The target was a MarR family DNA-binding transcriptional regulator from Allokutzneria.

Target sequence: MIQTVTPLSHAVDLSCTVGRLQRALRRASARAAGDSALSNAKVELLLAVGRQPGISVKEVATVLCAAANTVSTLVGDLAEAGLLLRERDPGNRRVVRLALTEDGRTTISDYQDQRRQIISAAAARLAEADRADIERVLPALHRLLEVIERS

Starting minibinder sequence: SDEYYIYDNPEKGSIKIEFRRDGKLILEAHMYKRDDGSLQAWFVFRGKVKIIIYNAKTNELTLKDEKGNLKKLPLGDDPQQSIIDTLKEFFKQQ

Folding the sequences together gives this model.
Amino acid sequence: MIQTVTPLSHAVDLSCTVGRLQRALRRASARAAGDSALSNAKVELLLAVGRQPGISVKEVATVLCAAANTVSTLVGDLAEAGLLLRERDPGNRRVVRLALTEDGRTTISDYQDQRRQIISAAAARLAEADRADIERVLPALHRLLEVIERS
Amino acid sequence: SDEYYIYDNPEKGSIKIEFRRDGKLILEAHMYKRDDGSLQAWFVFRGKVKIIIYNAKTNELTLKDEKGNLKKLPLGDDPQQSIIDTLKEFFKQQ
Repeated sequence: MIQTVTPLSHAVDLSCTVGRLQRALRRASARAAGDSALSNAKVELLLAVGRQPGISVKEVATVLCAAANTVSTLVGDLAEAGLLLRERDPGNRRVVRLALTEDGRTTISDYQDQRRQIISAAAARLAEADRADIERVLPALHRLLEVIERS
Repeated sequence: SDEYYIYDNPEKGSIKIEFRRDGKLILEAHMYKRDDGSLQAWFVFRGKVKIIIYNAKTNELTLKDEKGNLKKLPLGDDPQQSIIDTLKEFFKQQ
């Protein structure tokens, strides 16, 4: 039996490092936002909706790996806060589709600006070679993400 | 140059339409199809969400803004092409 060697031999280390990076960024963002911080779940929901205007509540649940009732509660809270627009699908009234309002887009833009500032400040303390390596490999990470998301 | 591209996304049950000028993405729409032939195209124009809706039961094409205001749109023989033609008009205004 012939075994195929995996091209990315440190896949578990990559996965752990990405997870730890994301958690560290979330903590830093929460510290910067103070009392006005949105929960991680609400932020992830707004980000998912922002990437695809018209995404359904069901599709959001799939993307977030969350229960449908949890997503429905979050959507209700965010719509009441004026951050989401909800619309029933005209061909199937059981389907609810979502988009960010102007306030929702501003909220996510502010969040992303804050995250950008955190990353930029940390990157400034890295060696030049490390910054260059991170920037150089980013397109490959995008391609890996696309393959995973198609699965 | 001005170009547009249509991407079928069967995993999400949608069609993505990208409008580009000199390679730069200017306008992006997500179109959802129903079994009855109805269509919805969602996009953001000048920071506001807009929805182009084809209702197969009434054979009407409408534009809906974030406030719920409705405007009838010209409908040709092919509702999907009529949506694309409307999106082209928004793209030209960018």

Every structure and every effect on binding described here was predicted by computation, not measured.

## Step 1: Position 40

Swapping binder glutamine 40 to leucine presumably left binding on par with that of the starting design, the first incumbent. On strand 4, the glutamine had rested against target Pro90. Leucine kept that contact and also reached target Asp89, while binder Arg34 lost touch with target Asn92. A nonpolar side chain seemed acceptable beside this target loop but offered no net advantage, and the swap was not kept.

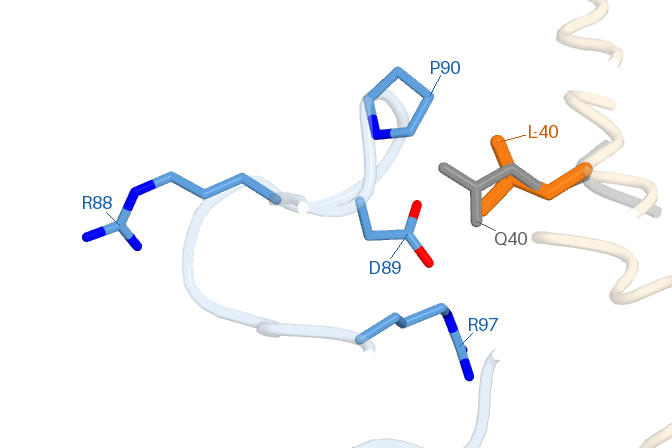
Glutamine 40 (gray) to leucine (orange), with target Arg88, Asp89, Pro90 and Arg97 in blue. In every panel, a dashed line is a polar contact in that particular model; the description keeps to bonds found in a majority of the models.

## Step 2: Position 11

With the swap of binder glutamate 11 to glycine, binding was predicted to be comparable to the incumbent's. This loop glutamate had only grazed target Arg150, and glycine made no lasting contact. Binder Arg34 also parted from target Asn92, and binder Ile53 from target Pro90, apparently at little cost. The incumbent stayed.

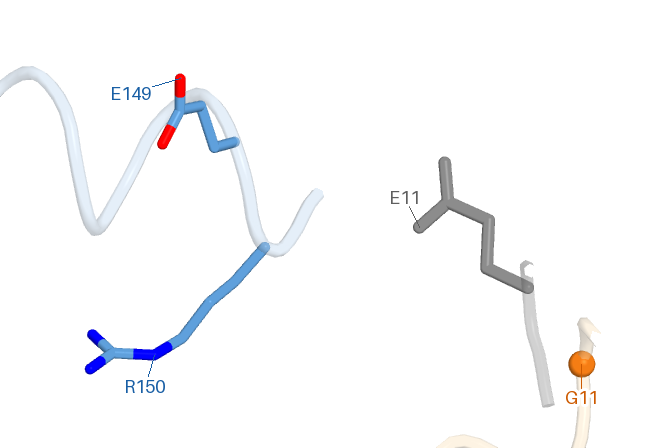
Glutamate 11 to glycine, shown with target Glu149 and Arg150.

## Step 3: Positions 42 and 48

In models of the complex, a binder combining tryptophan 42 to phenylalanine with lysine 48 to aspartate bound more favorably than the incumbent. On strand 4, the smaller phenylalanine ring covered the same target residues as tryptophan had: Pro53, Gly54, Glu87, Arg97 and Ala99. On strand 5, aspartate replaced a salt bridge to target Glu102 with a pairing of like charges.

Elsewhere, binder Glu66 settled against target Thr101 and hydrogen-bonded to the backbone of target Glu102, though this brought it near that residue's negative charge. Binder Arg34 lost its contact with target Asn92. This step alone could not divide the credit between the swaps, and both passed into the new incumbent.

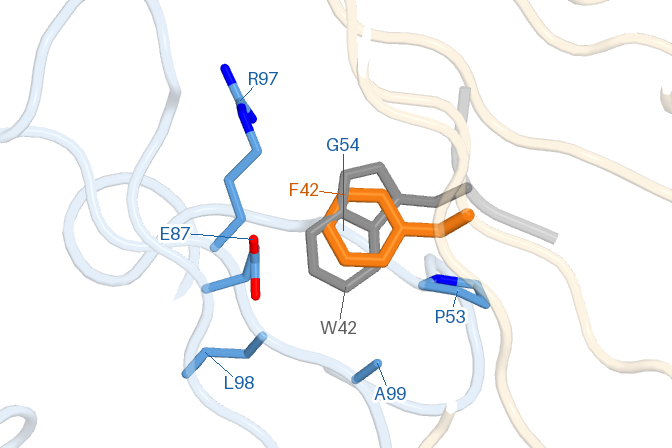
Tryptophan 42 to phenylalanine, among target Pro53, Gly54, Glu87, Arg97 and Ala99.

## Step 4: Position 55

The swap of binder asparagine 55 to aspartate left predicted affinity about where it was. Neither side chain held a contact with the target from this site on strand 5, which probably explained why the added charge mattered so little. Asparagine was retained.

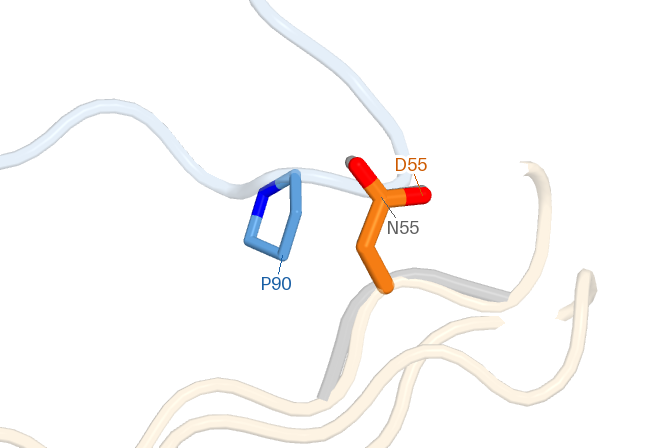
Asparagine 55 to aspartate, shown with target Pro90.

## Step 5: Positions 30 and 32

Changing binder histidine 30 to isoleucine and tyrosine 32 to glutamine presumably made binding far inferior to the incumbent's. Both residues lay on strand 3. His30 had leaned on target Gln52 and Pro53, while Tyr32 had hydrogen-bonded to target Gln52 and the Pro53 backbone and lain against target Gly54 and Arg97.

The variant could not be placed reliably on the target, so its contacts were unknown. Removing both rings plausibly stripped away the surface that fitted this target loop, although the pair did not reveal each swap's share. Both were discarded.

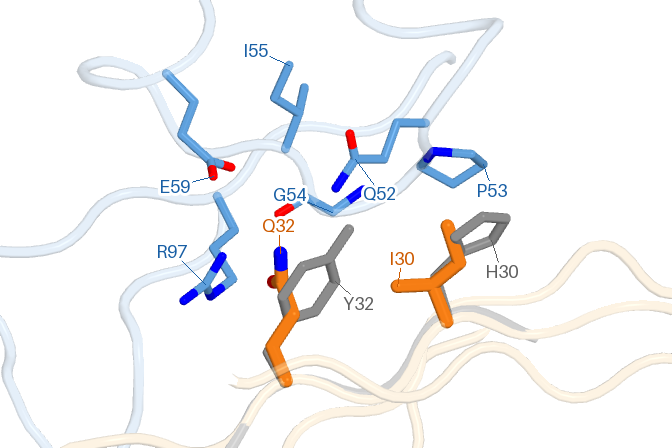
Histidine 30 to isoleucine and tyrosine 32 to glutamine, laid onto the incumbent's pose beside target Gln52, Pro53, Gly54 and Arg97.

## Step 6: Position 70

After the swap of binder leucine 70 to proline, binding was expected to be comparable to the incumbent's. Neither residue engaged the target from strand 7, and the only contact lost was between binder Glu66 and target Leu85. Proline often disturbs a strand because it lacks a backbone amide hydrogen, but no clear penalty appeared here. The incumbent kept its leucine.

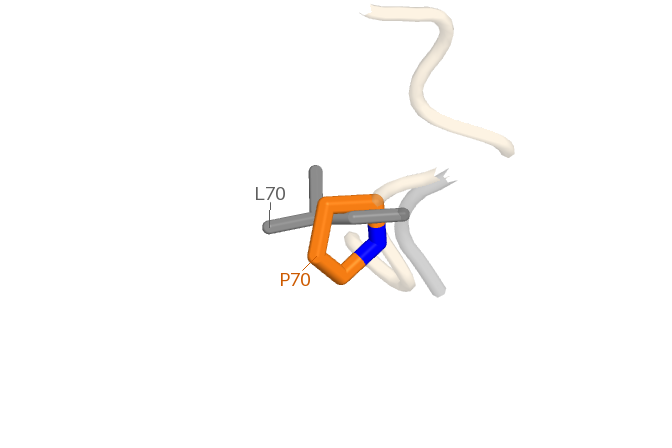
Leucine 70 to proline, with no target residue near enough to be drawn.

## Step 7: Positions 47 and 66

In the modelled complex, a binder carrying glycine 47 to asparagine and glutamate 66 to glutamine bound about as favorably as the incumbent. Both sites lay in loops. Asn47 preserved the backbone hydrogen bond to target Arg105 and added side-chain hydrogen bonds to target Glu102 and Arg105. Gln66 still touched target Leu85 and Thr101 and bonded to the Glu102 backbone, but it gave up a salt bridge to target Arg105.

The like-charge pairings of binder residues 48 and 66 with target Glu102 also disappeared. Gains and losses may have cancelled, and neither swap was carried forward.

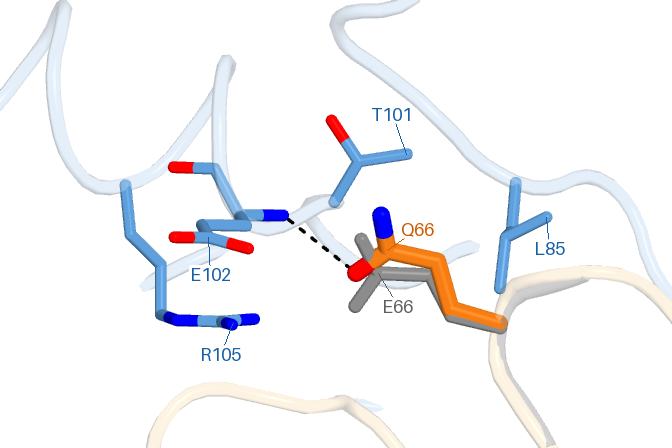
Glutamate 66 to glutamine, beside target Leu85, Thr101, Glu102 and Arg105.

## Step 8: Position 44

The swap of binder valine 44 to alanine compromised predicted affinity. From strand 4, valine had pressed against target Arg105, which alanine scarcely reached. An arginine offers a hydrocarbon stem as well as a charge, and the shorter side chain probably left that surface less well covered. Binder Asp48 no longer sat close to target Glu102, but any relief was evidently insufficient, and valine stayed.

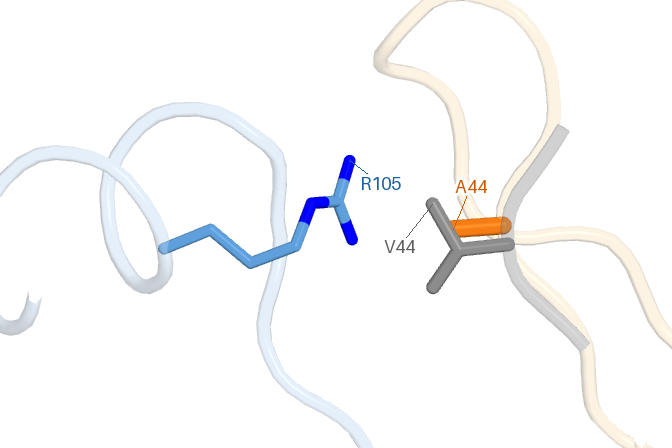
Valine 44 to alanine, next to target Arg105.

## Step 9: Positions 40 and 53

In terms of predicted binding, glutamine 40 to tyrosine together with isoleucine 53 to arginine made the binder inferior to the incumbent. Gln40 had hydrogen-bonded to the backbone of target Arg88. Tyrosine exchanged that bond for one to target Asp89 and lay against both Asp89 and Pro90. On strand 5, arginine touched target Pro90 as isoleucine had.

Binder Arg34 also lost contact with target Gly91, and binder Asp48 was no longer near target Glu102. The larger side chains may have crowded the target loop, but the contacts did not clearly explain the decline or assign it to either swap. Neither was kept.

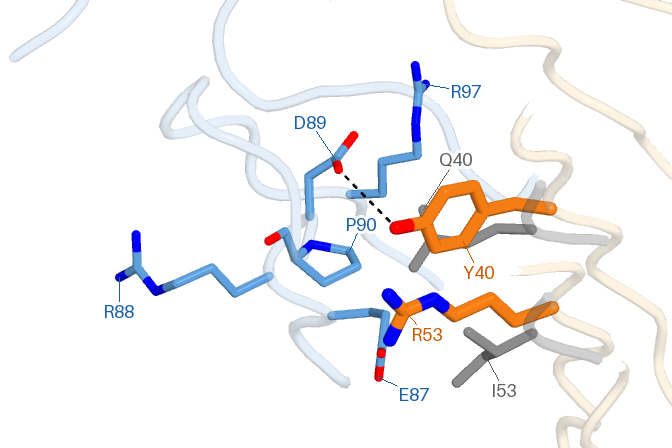
Glutamine 40 to tyrosine and isoleucine 53 to arginine, near target Arg88, Asp89 and Pro90.

## Step 10: Positions 39 and 42

With the binder swaps leucine 39 to lysine and phenylalanine 42 to histidine, binding was predicted to be far poorer than the incumbent's. On strand 4, Leu39 had merely brushed target Pro90, whereas Phe42 had covered the patch around target Pro53, Gly54 and Ala99. No dependable arrangement of the complex emerged. A more polar ring on that patch was the likelier cause, although the lysine could not be cleared of blame. The incumbent stood.

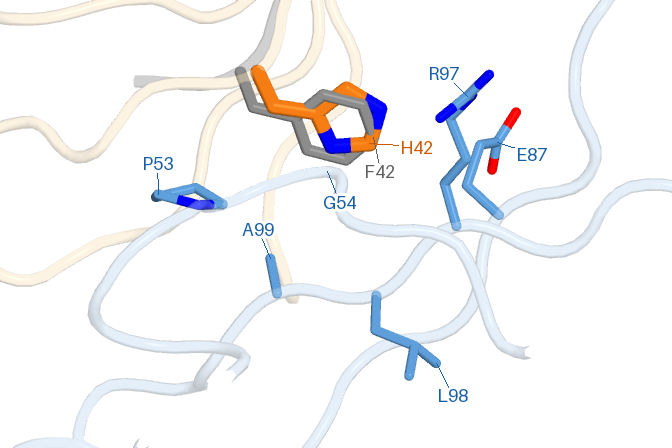
Phenylalanine 42 to histidine, among target Pro53, Gly54, Glu87, Arg97 and Ala99.

## Step 11: Position 14

In models of the complex, the serine 14 to histidine variant of the binder bound more favorably than the incumbent. Serine, on strand 2, had made no sustained contact, but histidine reached target Gln52, already a partner of binder His30 and Tyr32. The ring probably extended the packing around that glutamine. The like-charge pairing of binder Glu66 with target Glu102 also vanished, which may have helped. His14 joined the incumbent.

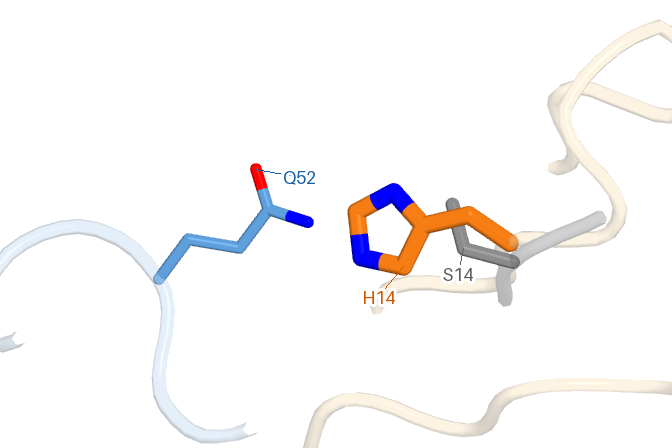
Serine 14 to histidine, beside target Gln52.

## Step 12: Position 32

The swap of binder tyrosine 32 to arginine severely compromised predicted affinity. Tyrosine had hydrogen-bonded to target Gln52 and to the backbone of Pro53 and Ile55, while resting on target Gly54 and Arg97. The variant had no trustworthy placement on the target. Arginine can donate hydrogen bonds, but its flexible chain probably could not replace the ring, and its charge may have been unwelcome near target Arg97. The swap was rejected.

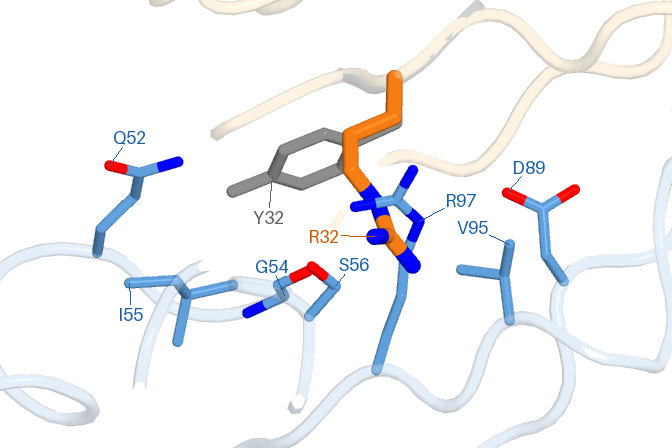
Tyrosine 32 to arginine, laid onto the incumbent's pose near target Gln52, Gly54, Ile55 and Arg97.

## Step 13: Position 64

Swapping binder lysine 64 to leucine presumably made binding far inferior to the incumbent's. From strand 6, lysine had lain along target Glu87 and formed a salt bridge with it, whereas leucine hardly met that residue. Binder Phe42 and Ile51 also bordered this glutamate, so the swap may have left a partly buried charge without a partner. Lysine was retained.

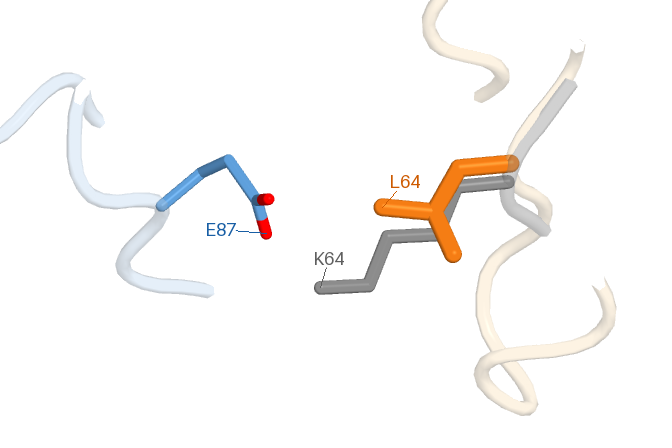
Lysine 64 to leucine, next to target Glu87.

## Step 14: Position 32

After the swap of binder tyrosine 32 to asparagine, binding was expected to be far poorer than the incumbent's. Again no reliable complex was obtained. Asparagine was probably too short to reproduce the tyrosine's hydrogen bonds or to cover target Gly54 and Arg97. Since a neutral replacement also fared very badly, loss of the tyrosine itself seemed a better explanation than charge alone. Tyr32 stayed.

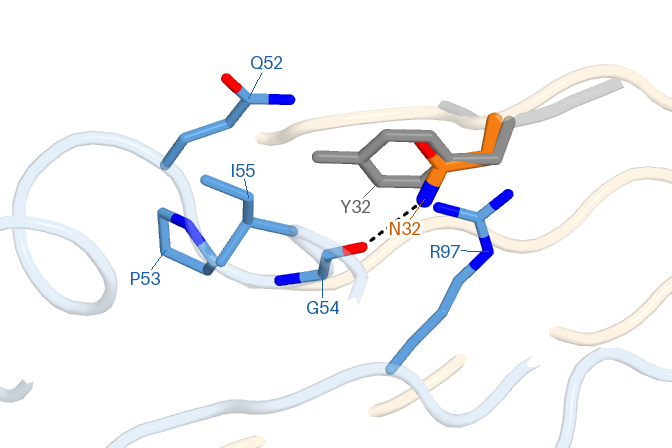
Tyrosine 32 to asparagine, among target Gln52, Pro53, Gly54, Ile55 and Arg97.

## Step 15: Position 48

In the modelled complex, the aspartate 48 to lysine variant of the binder bound more favorably than the incumbent. Aspartate had only skimmed target Arg105. Lysine, the starting residue, lay against target Glu102 and restored the salt bridge, and binder Val49 gained contact with target Ala99.

Complementary charge probably accounted for the gain, and Lys48 was carried forward. The result also suggested that the benefit in step 3 had come from Phe42, showing how an unhelpful swap can travel with a helpful one until it is tested alone.

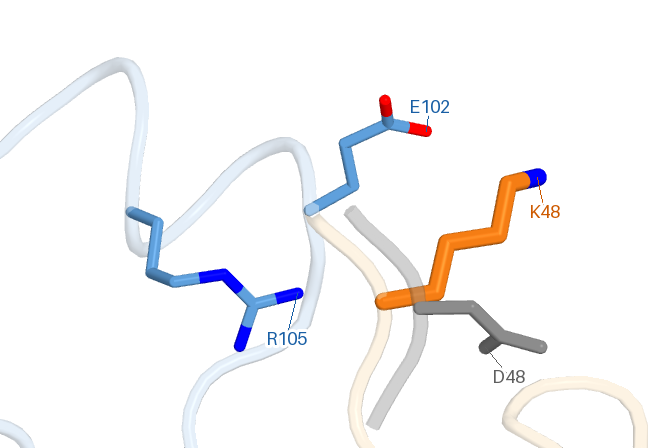
Aspartate 48 to lysine, beside target Glu102 and Arg105.

## Step 16: Position 42

The swap of binder phenylalanine 42 to asparagine sharply reduced predicted affinity. The ring had spanned target Pro53 and Gly54 in a loop and target Glu87, Arg97 and Ala99 in strands, and without it the binder found no convincing position. A small amide probably could not cover so broad a surface, a reading consistent with the histidine variant in step 10. Phenylalanine remained.

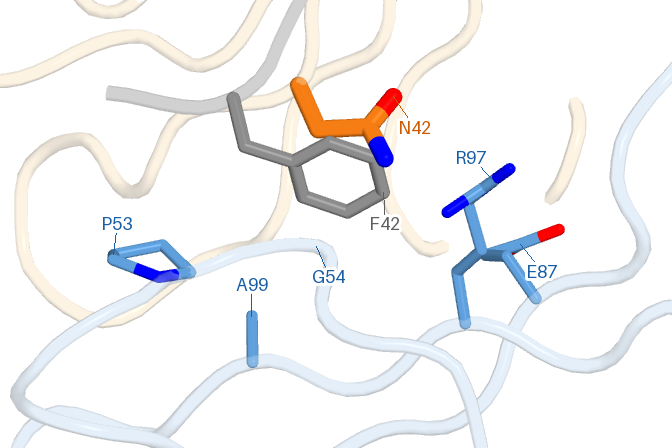
Phenylalanine 42 to asparagine, among target Pro53, Gly54, Glu87, Arg97 and Ala99.

## Step 17: Positions 14 and 47

In terms of predicted binding, histidine 14 to glycine combined with glycine 47 to tyrosine made the binder inferior to the incumbent. Gly14 gave up the contact with target Gln52. Tyr47 kept the backbone hydrogen bond to target Arg105 and added packing against target Glu102. Step 11 pointed to the missing histidine as a likely cause, and glycine also tends to destabilize strands, but a cost from the tyrosine could not be excluded. Both swaps were dropped.

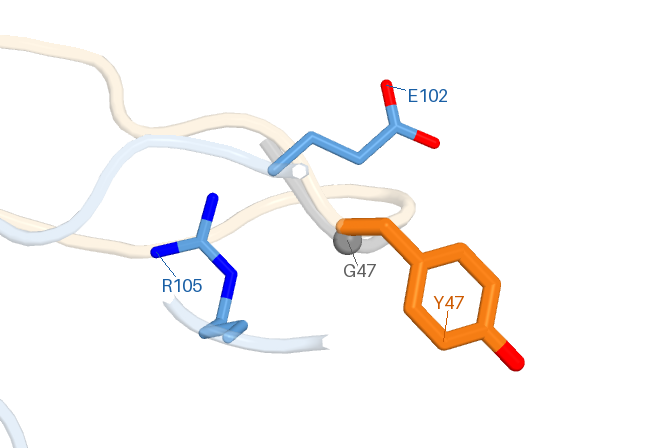
Glycine 47 to tyrosine, beside target Glu102 and Arg105.

## Step 18: Position 34

With the swap of binder arginine 34 to serine, binding was predicted to be better than the incumbent's. On strand 3, arginine had formed a salt bridge with target Asp89 and touched target Gly91. Serine hydrogen-bonded to the same aspartate and kept the glycine contact, which binder Asp36 now shared. The compact side chain may have let this target loop sit more snugly, and it removed a positive charge that had been near target Arg97 in the starting design. The swap was kept.

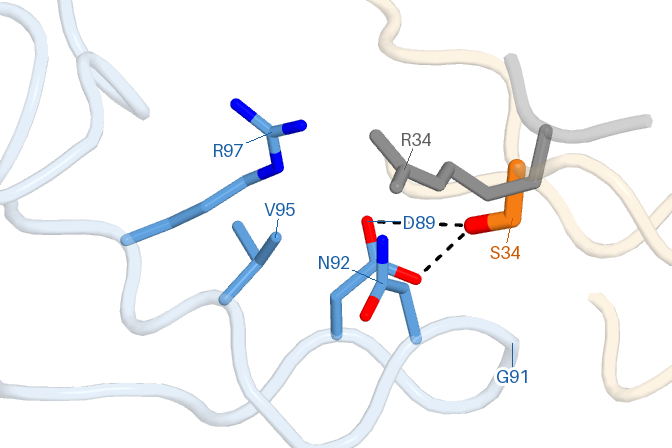
Arginine 34 to serine, near target Asp89, Gly91, Asn92 and Arg97.

## The resulting design

The incumbent after step 18 was the best design overall and was predicted to bind far better than the start. It differed by serine 14 to histidine, arginine 34 to serine and tryptophan 42 to phenylalanine.

Final sequence: SDEYYIYDNPEKGHIKIEFRRDGKLILEAHMYKSDDGSLQAFFVFRGKVKIIIYNAKTNELTLKDEKGNLKKLPLGDDPQQSIIDTLKEFFKQQ

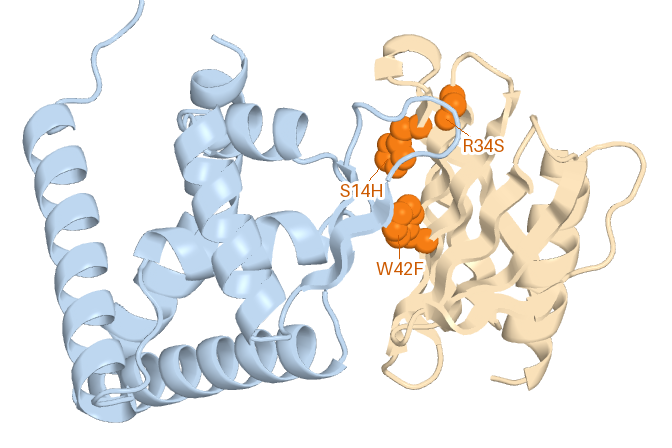
The whole final complex, with the target in pale blue, the binder in pale orange and the side chains that differ from the start as orange spheres.

The predictions favored a binder built around Tyr32, Phe42 and Lys64. Position 32 called for a ring able to hydrogen-bond to the target loop at Gln52, position 42 for a nonpolar aromatic ring spanning target Pro53 and Ala99, and position 64 for a positive partner to target Glu87. Around these, the models preferred histidine at 14 against target Gln52, a small hydrogen-bonding serine at 34 beside target Asp89, valine at 44 against target Arg105, and lysine at 48 opposite target Glu102.

The changes to avoid, by the same predictions, were nonaromatic polar residues at binder position 32, small polar residues at 42, loss of the charge at 64, a shorter side chain at 44 and an acid at 48. Enlarging 40 and 53 together was also unfavorable, while the swaps tried at 11, 55 and 70, which had little or no contact with the target, made no appreciable difference.